Biochemist: The target is an endo/exonuclease/phosphatase domain-containing protein from Heligmosomoides polygyrus. Its site offers open strand edges, with backbone groups needing hydrogen bonds and greasy side chains needing cover, amid charged residues. How does a 64-residue minibinder satisfy all that?

Target: MRGLPRAERPRPKKLVRMGTLNVGTMTGRSREVADLMKRRRIEVLCLQETRWKGAKAKEIGEGVKLFYNGVDTKRNGVGIAVAESLKDSVTAVQRISDRIMSLRLDTKEGYWTVMSVYAP

Starting binder: MSYSALVVRFRPRGSDEEPDLAIVLPGAEPRTLAEIIIDPDRPGRVRLIIERADGTRIPIEVDR

Backbone model:
């Protein structure tokens, strides 16, 4: 039952959770995506088949910011949704095509590069 | 045939080494969520979780 006393150690920081999801369309699904990120504790979610036109960023609920890129509303489109805790950490956005984009984040743990890719 | 992927690279603060982690998660099925869980203090150890559209979850641990 009893062991020798152990030196107390700092506890690890929280884990970082990211994901990817082919959403099929973002139309009518922004709240669903934001709710999913909150429920799963996902801080960064790559999205494919958004089918939203434009090179924009948009708040989609629960403090989540979605960066997206697309050329039409019928096919393709990629995005990266960032939870409220990290959206001020985004330092760069590269919108390479309607199938590839990336974000760079500068966090207290270090530097992240996250890329969303769709290959039809 | 199509796929969806997430690529992540992480460089710990204060490190001048190459990124510790680069991960590609192919997503073969629509509405399949693939998650990655990273411990910044142990970046060579990751957990992958695949959640299919029917809610089935498949955890996979990868250690380097």
């Amino acid at each position: 039952m009893r062991g020798l006393p152990r030196a107390e150690r700092p506890r690890p920081k929280k884990l970082v959770r990211m994901g990817t999801l082919n959403v099929g369309t973002m139309t009518g699904r922004s709240r669903e995506v934001a709710d999913l990120m909150k429920r799963r504790r996902i801080e960064v979610l790559c999205l494919q088949e958004t089918r939203w036109k434009g090179a924009k960023a948009k708040e989609i609920g629960e403090g989540v910011k979605l960066f997206y890129n697309g050329v039409d509303t019928k096919r393709n489109g990629v995005g990266i949704a960032v939870a409220e805790s990290l959206k001020d950490s985004v330092t760069a956005v590269q919108r390479i095509s309607d199938r590839i984009m990336s974000l760079r984040l500068d966090t207290k743990e270090g530097y992240w590069t996250v890329m969303s890719v769709y290959a039809p | 045939m199509s796929y969806s992927a997430l690529v992540v690279r992480f460089r710990p603060r204060g490190s001048d080494e190459e990124p510790d982690l680069a991960i590609v998660l192919p997503g073969a099925e629509p509405r399949t969520l693939a998650e990655i869980i990273i411990d910044p203090d142990r970046p060579g150890r990751v957990r992958l979780i695949i959640e299919r559209a029917d809610g089935t979850r498949i955890p996979i641990e990868v250690d380097r």

Structural biologist: It pairs one strand with the target's Tyr111 to Ala119 and another with the target's Val16 to Thr20. All structures and binding changes here are computed, with no laboratory measurement behind them. Each trial edits the best design so far, the incumbent.

Biochemist: What does L6F do?

Structural biologist: It scores below the start. In the binder's first strand, Leu6 lies against the target's Met18, Gly19, Thr20 and Cys46. Phenylalanine keeps all but Met18, and its rigid ring may fit that space less well.

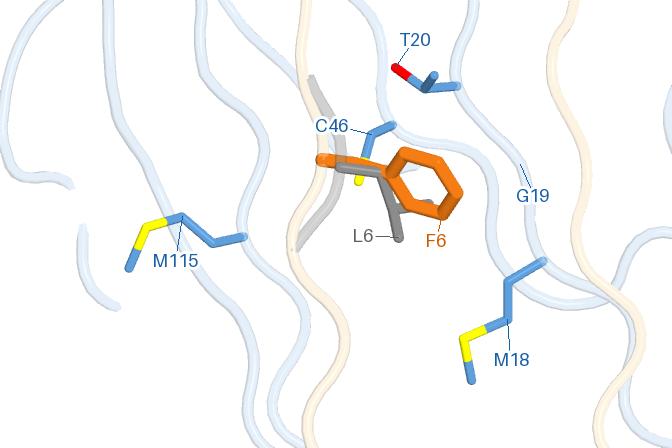
L6F beside target Met18, Gly19, Thr20, Cys46 and Met115, with the old side chain gray, the new one orange and target residues blue. The close-ups each come from a single predicted structure, whose polar contacts are dashed; the text follows the consensus of the predictions, so the two can differ.

Biochemist: And R9W/A34V?

Structural biologist: The prediction is essentially unchanged. Both strand positions keep their backbone hydrogen bonds, to the target's Thr113 and Thr20 respectively. Binder Trp9 adds contact with target Thr113 and Met115, while binder Leu6 leaves Met18.

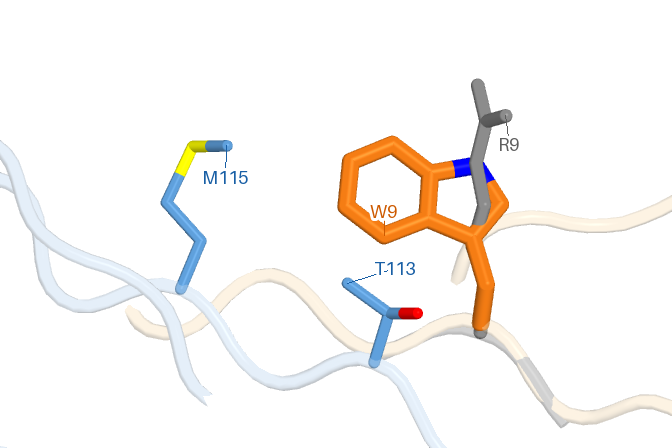
R9W with target Thr113 and Met115.

Biochemist: What about L6W/P40A?

Structural biologist: That is a large predicted loss. Binder Trp6 retains leucine's partners, but loop residue Ala40 loses proline's contact with target Val16. Crowding at position 6 would fit the phenylalanine result, though either edit could be responsible.

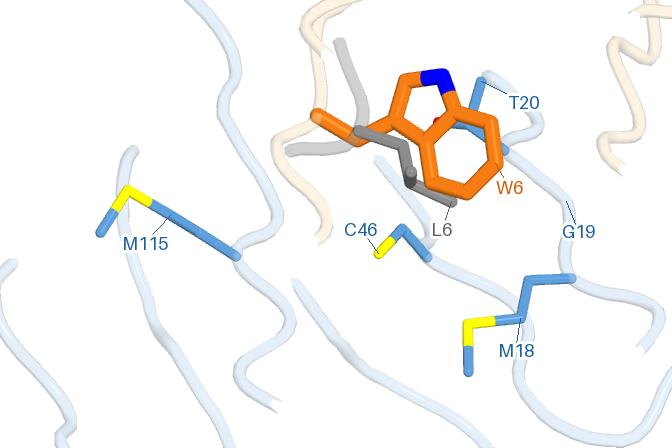
L6W with target Met18, Gly19, Thr20, Cys46 and Met115.

Biochemist: How does F10Y/A34G fare?

Structural biologist: It scores level with the start. Binder Tyr10 keeps the ring against target Glu109, Gly110 and Trp112, and its hydroxyl bonds to Glu109's backbone. Binder Gly34 still pairs with target Thr20, as valine does, so the backbone seems to be what counts there.

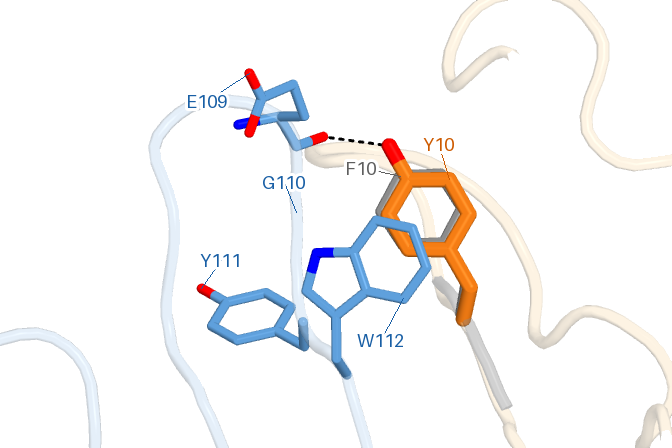
F10Y with target Glu109, Gly110, Tyr111 and Trp112.

Biochemist: What happens with P30T/A53P?

Structural biologist: It comes out ahead in the prediction and becomes the incumbent. Both are binder loop positions. Thr30 rests against target Asn22, which proline only grazes, and binder Glu35 gains contact with target Arg40. Position 53 has no lasting target contact either way, but its share cannot be separated out.

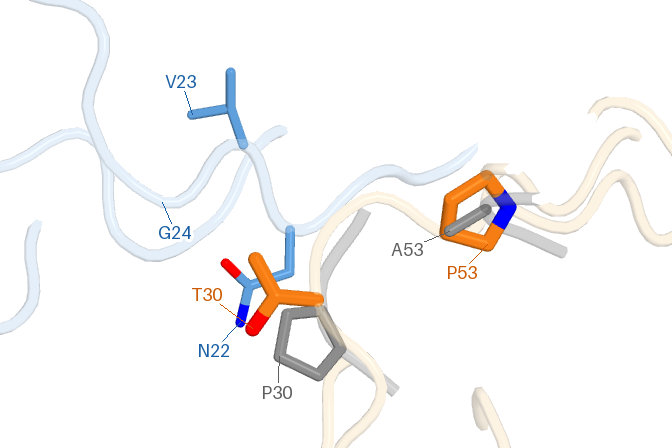
P30T and A53P, with target Asn22, Val23 and Gly24.

Biochemist: And M1L/T30S?

Structural biologist: The modelled interaction holds steady. Binder residue 1 only brushes target Ala119 and Pro120, before and after. Serine, lacking threonine's methyl, loosens from target Asn22, and binder Glu35 loses its added contact, so those contacts may not explain the preceding gain.

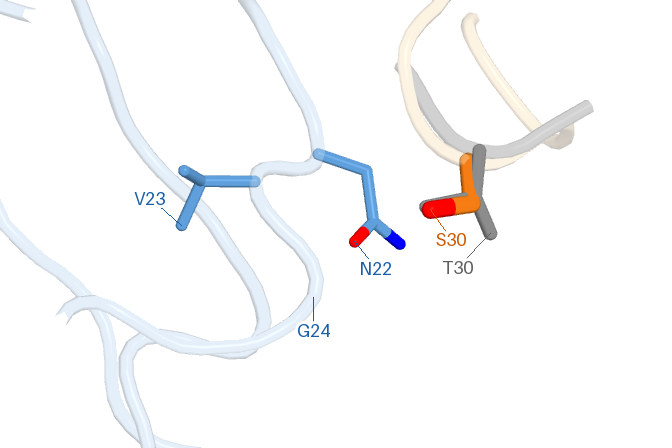
T30S with target Asn22, Val23 and Gly24.

Biochemist: What does R13Q/R31H give?

Structural biologist: It is predicted to bind more weakly. Binder Arg13 reaches from a loop to form a salt bridge with target Asp106 and hydrogen bonds with Thr107, Lys108 and Tyr111. Shorter, neutral glutamine retains only Glu109 contacts. Binder His31 gives up arginine's bonds to target Asn22 and Glu32 for Leu21 and Arg40, and the binder shifts position. Either replacement could account for the loss.

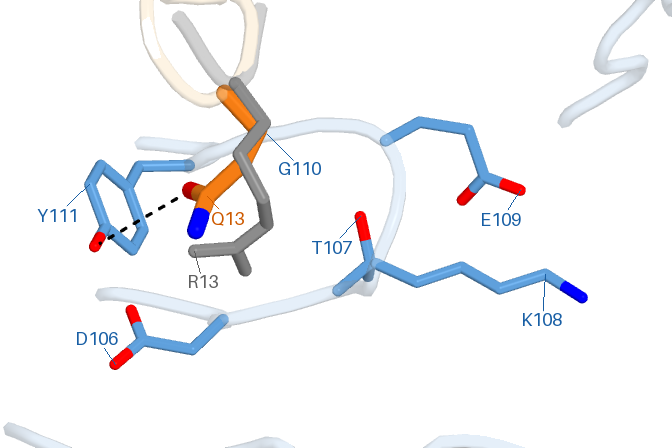
R13Q with target Asp106 through Tyr111.

Biochemist: What about I36K/E51K?

Structural biologist: It falls far behind in the prediction. In the binder's third strand, Ile36 pairs with and covers target Met18. Lysine loses both interactions and the binder moves, plausibly because charge suits this greasy patch poorly. But E51K also puts a positive charge where glutamate skirts target Arg39 and Arg40.

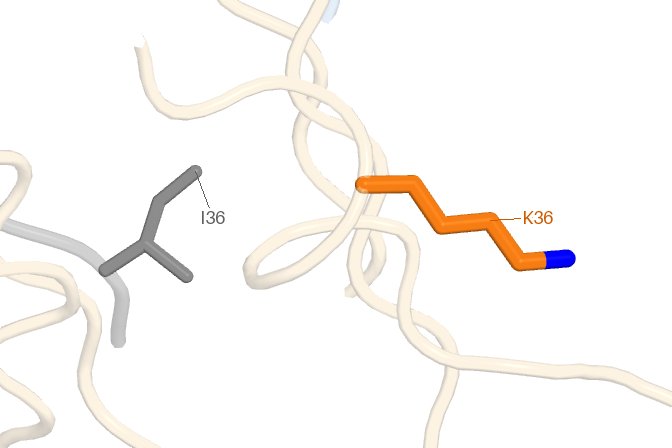
I36K, with the old binder laid onto the new pose and no target residue close enough to draw.

Biochemist: How about V7I/D20T?

Structural biologist: The modelled interaction gets stronger, and both edits carry forward. Binder Ile7 keeps valine's backbone bond to target Met115, and its extra carbon lets it nestle against that residue, a plausible benefit. Binder position 20 stays off the interface, though it could contribute indirectly.

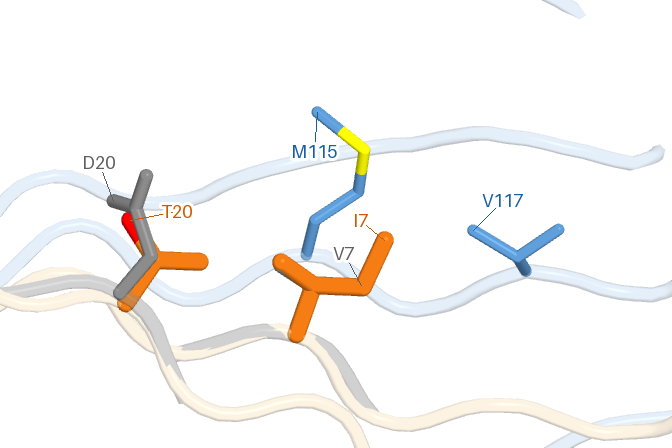
V7I and D20T, with target Met115 and Val117.

Biochemist: And R31M/D41K?

Structural biologist: That scores below the incumbent. Binder Met31 settles among target Leu21, Leu36, Arg40, Ile42 and Leu45, but abandons the Asn22 backbone bond, and the pose changes, as with histidine. Arginine may help hold the strands in register. Binder Lys41 also loses aspartate's faint contact with target Lys13, so the cause is uncertain.

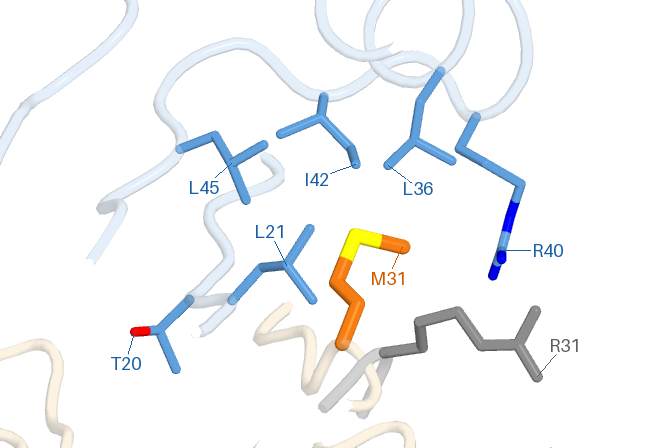
R31M, with the old binder laid onto the new pose, beside target Thr20, Leu21, Leu36, Arg40, Ile42 and Leu45.

Biochemist: What does P59E do?

Structural biologist: It brings a predicted gain and is kept. Neither residue at this position in the binder's fifth strand holds a target contact. Elsewhere, binder Leu6 regains target Met18 and binder Arg13 regains its bond to Tyr111. Glutamate supplies the backbone NH that proline lacks, so it may improve the binder's own sheet.

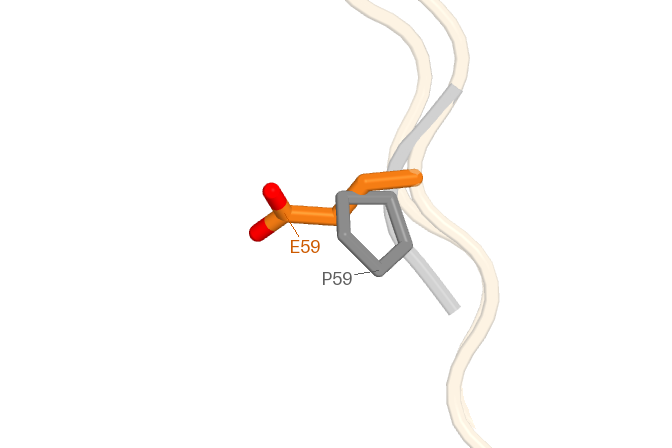
P59E, with no target residue close enough to draw.

Biochemist: What about R9S?

Structural biologist: It makes no real difference to the prediction. Serine keeps the backbone bond to target Thr113, suggesting that arginine's long side chain contributes little.

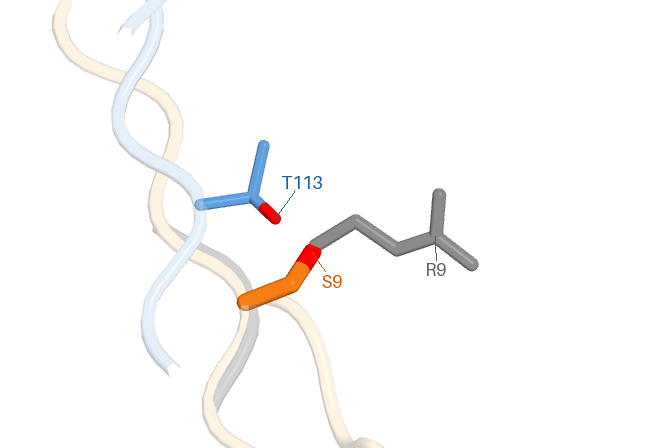
R9S with target Thr113.

Biochemist: And R57E?

Structural biologist: It scores about even with the incumbent. On the binder's fifth strand, a like-charge approach to target Arg40 becomes a salt bridge. Water may screen this pair too well for it to matter.

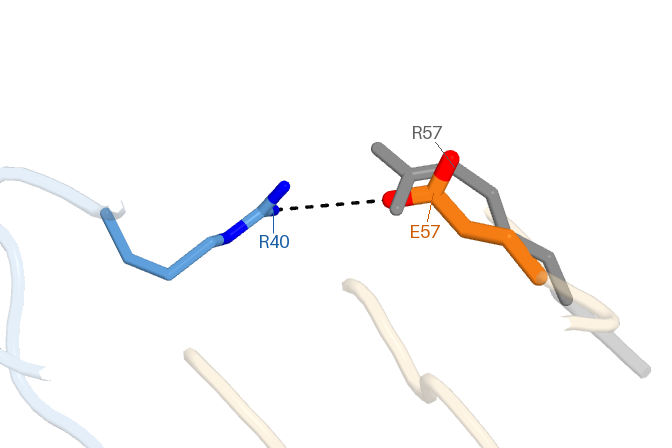
R57E with target Arg40.

Biochemist: How does R9E/R11I fare?

Structural biologist: The modelled interaction gets weaker. Both positions keep their backbone bonds, to target Thr113 and Tyr111 respectively, while binder Arg13 loses target Gly110 and binder Gly27 loses Asn22. Replacing these arginines changes the strand's charge considerably, but the contacts offer no clear explanation.

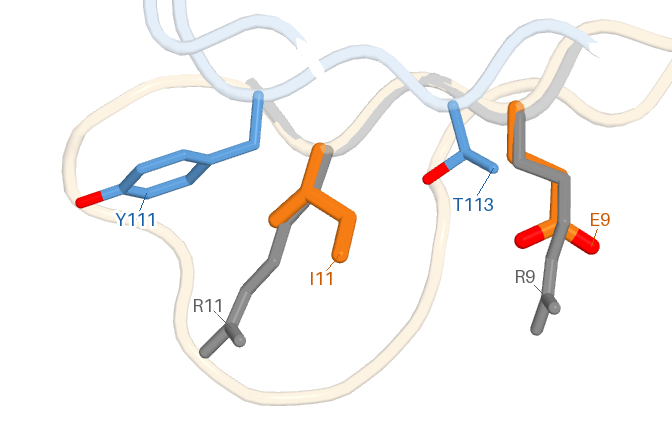
R11I and R9E, with target Tyr111 and Thr113.

Biochemist: What happens with R9S/G44N?

Structural biologist: Predicted binding stays about the same. Binder Ser9 again pairs with target Thr113, and binder loop position 44 has no persistent target contact as glycine or asparagine.

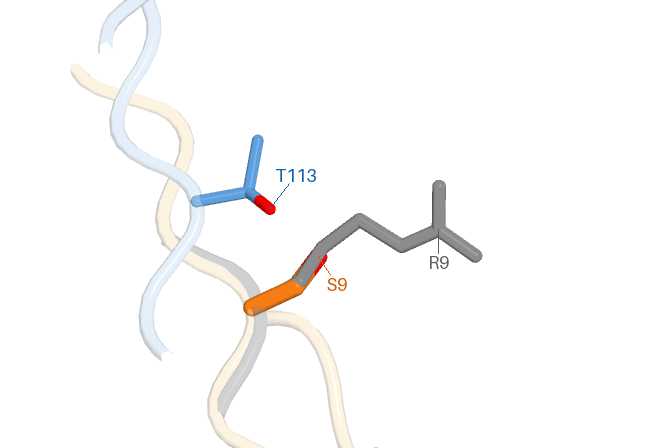
R9S beside target Thr113.

Biochemist: And E18Q/D39A?

Structural biologist: It is predicted to bind much more weakly. Binder loop residue Asp39 forms a salt bridge with target Lys13 and leans on Leu15, whereas alanine merely skims Lys14 and Leu15. Binder Gln18 loses only a marginal contact with target Thr113. Aspartate looks the likelier cause, although both edits remove negative charge.

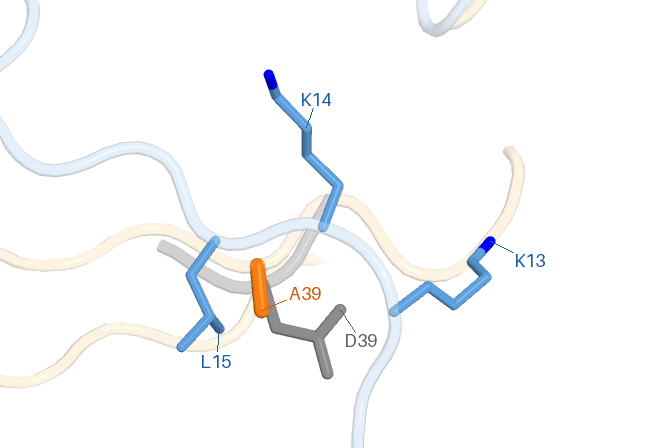
D39A with target Lys13, Lys14 and Leu15.

Biochemist: What does R9S/L21T give?

Structural biologist: It scores above the incumbent and replaces it. Binder Ser9 keeps its backbone bond, and position 21, in the binder's second strand, stays clear of the target. Binder Tyr3, Ser4 and Pro26 gain contacts with target Ala119, Gln48 and Thr20 respectively, while a few others lapse. Since R9S alone is neutral, L21T or the combination probably acts through the binder's fold.

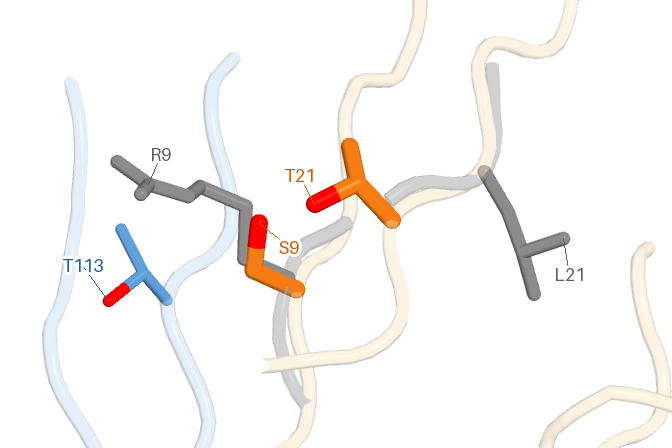
R9S and L21T, with target Thr113.

Biochemist: Which design is best overall?

Structural biologist: That one, carrying V7I/D20T/P30T/A53P/P59E/R9S/L21T. It scores far above the start, with a confidently predicted interface.

Final binder: MSYSALIVSFRPRGSDEEPTTAIVLPGAETRTLAEIIIDPDRPGRVRLIIERPDGTRIEIEVDR

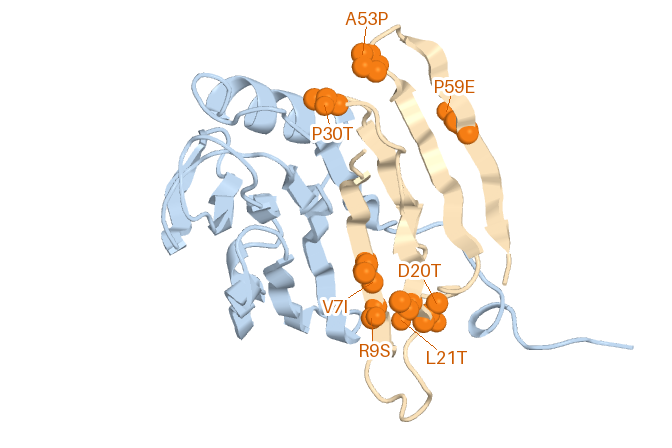
The final complex, with the target pale blue, the binder pale orange and side chains that differ from the start as orange spheres.

Biochemist: So what does this target want from a binder?

Structural biologist: The predictions favor backbone pairing along both strand edges, through binder residues 3, 5, 7, 9 and 11 on one side and 34, 36 and 38 on the other. They favor leucine at binder position 6 and isoleucine at 7 and 36, covering the target's methionines, with an aromatic ring at 10 beside target Trp112. Around that core they favor binder Arg13 by target Asp106, Arg31 by Asn22 and Glu32, and Asp39 by Lys13, although these preferences, like those at 7 and 36, come from paired edits.

Binder positions 9 and 34 tolerate varied side chains, and positions away from the interface deserve attention, as Glu59 shows. The predictions argue against aromatic bulk at 6 and, less certainly, against charge at 36, shortening Pro40, replacing Arg9 and Arg11 together, or trading the loops' polar anchors for neutral side chains.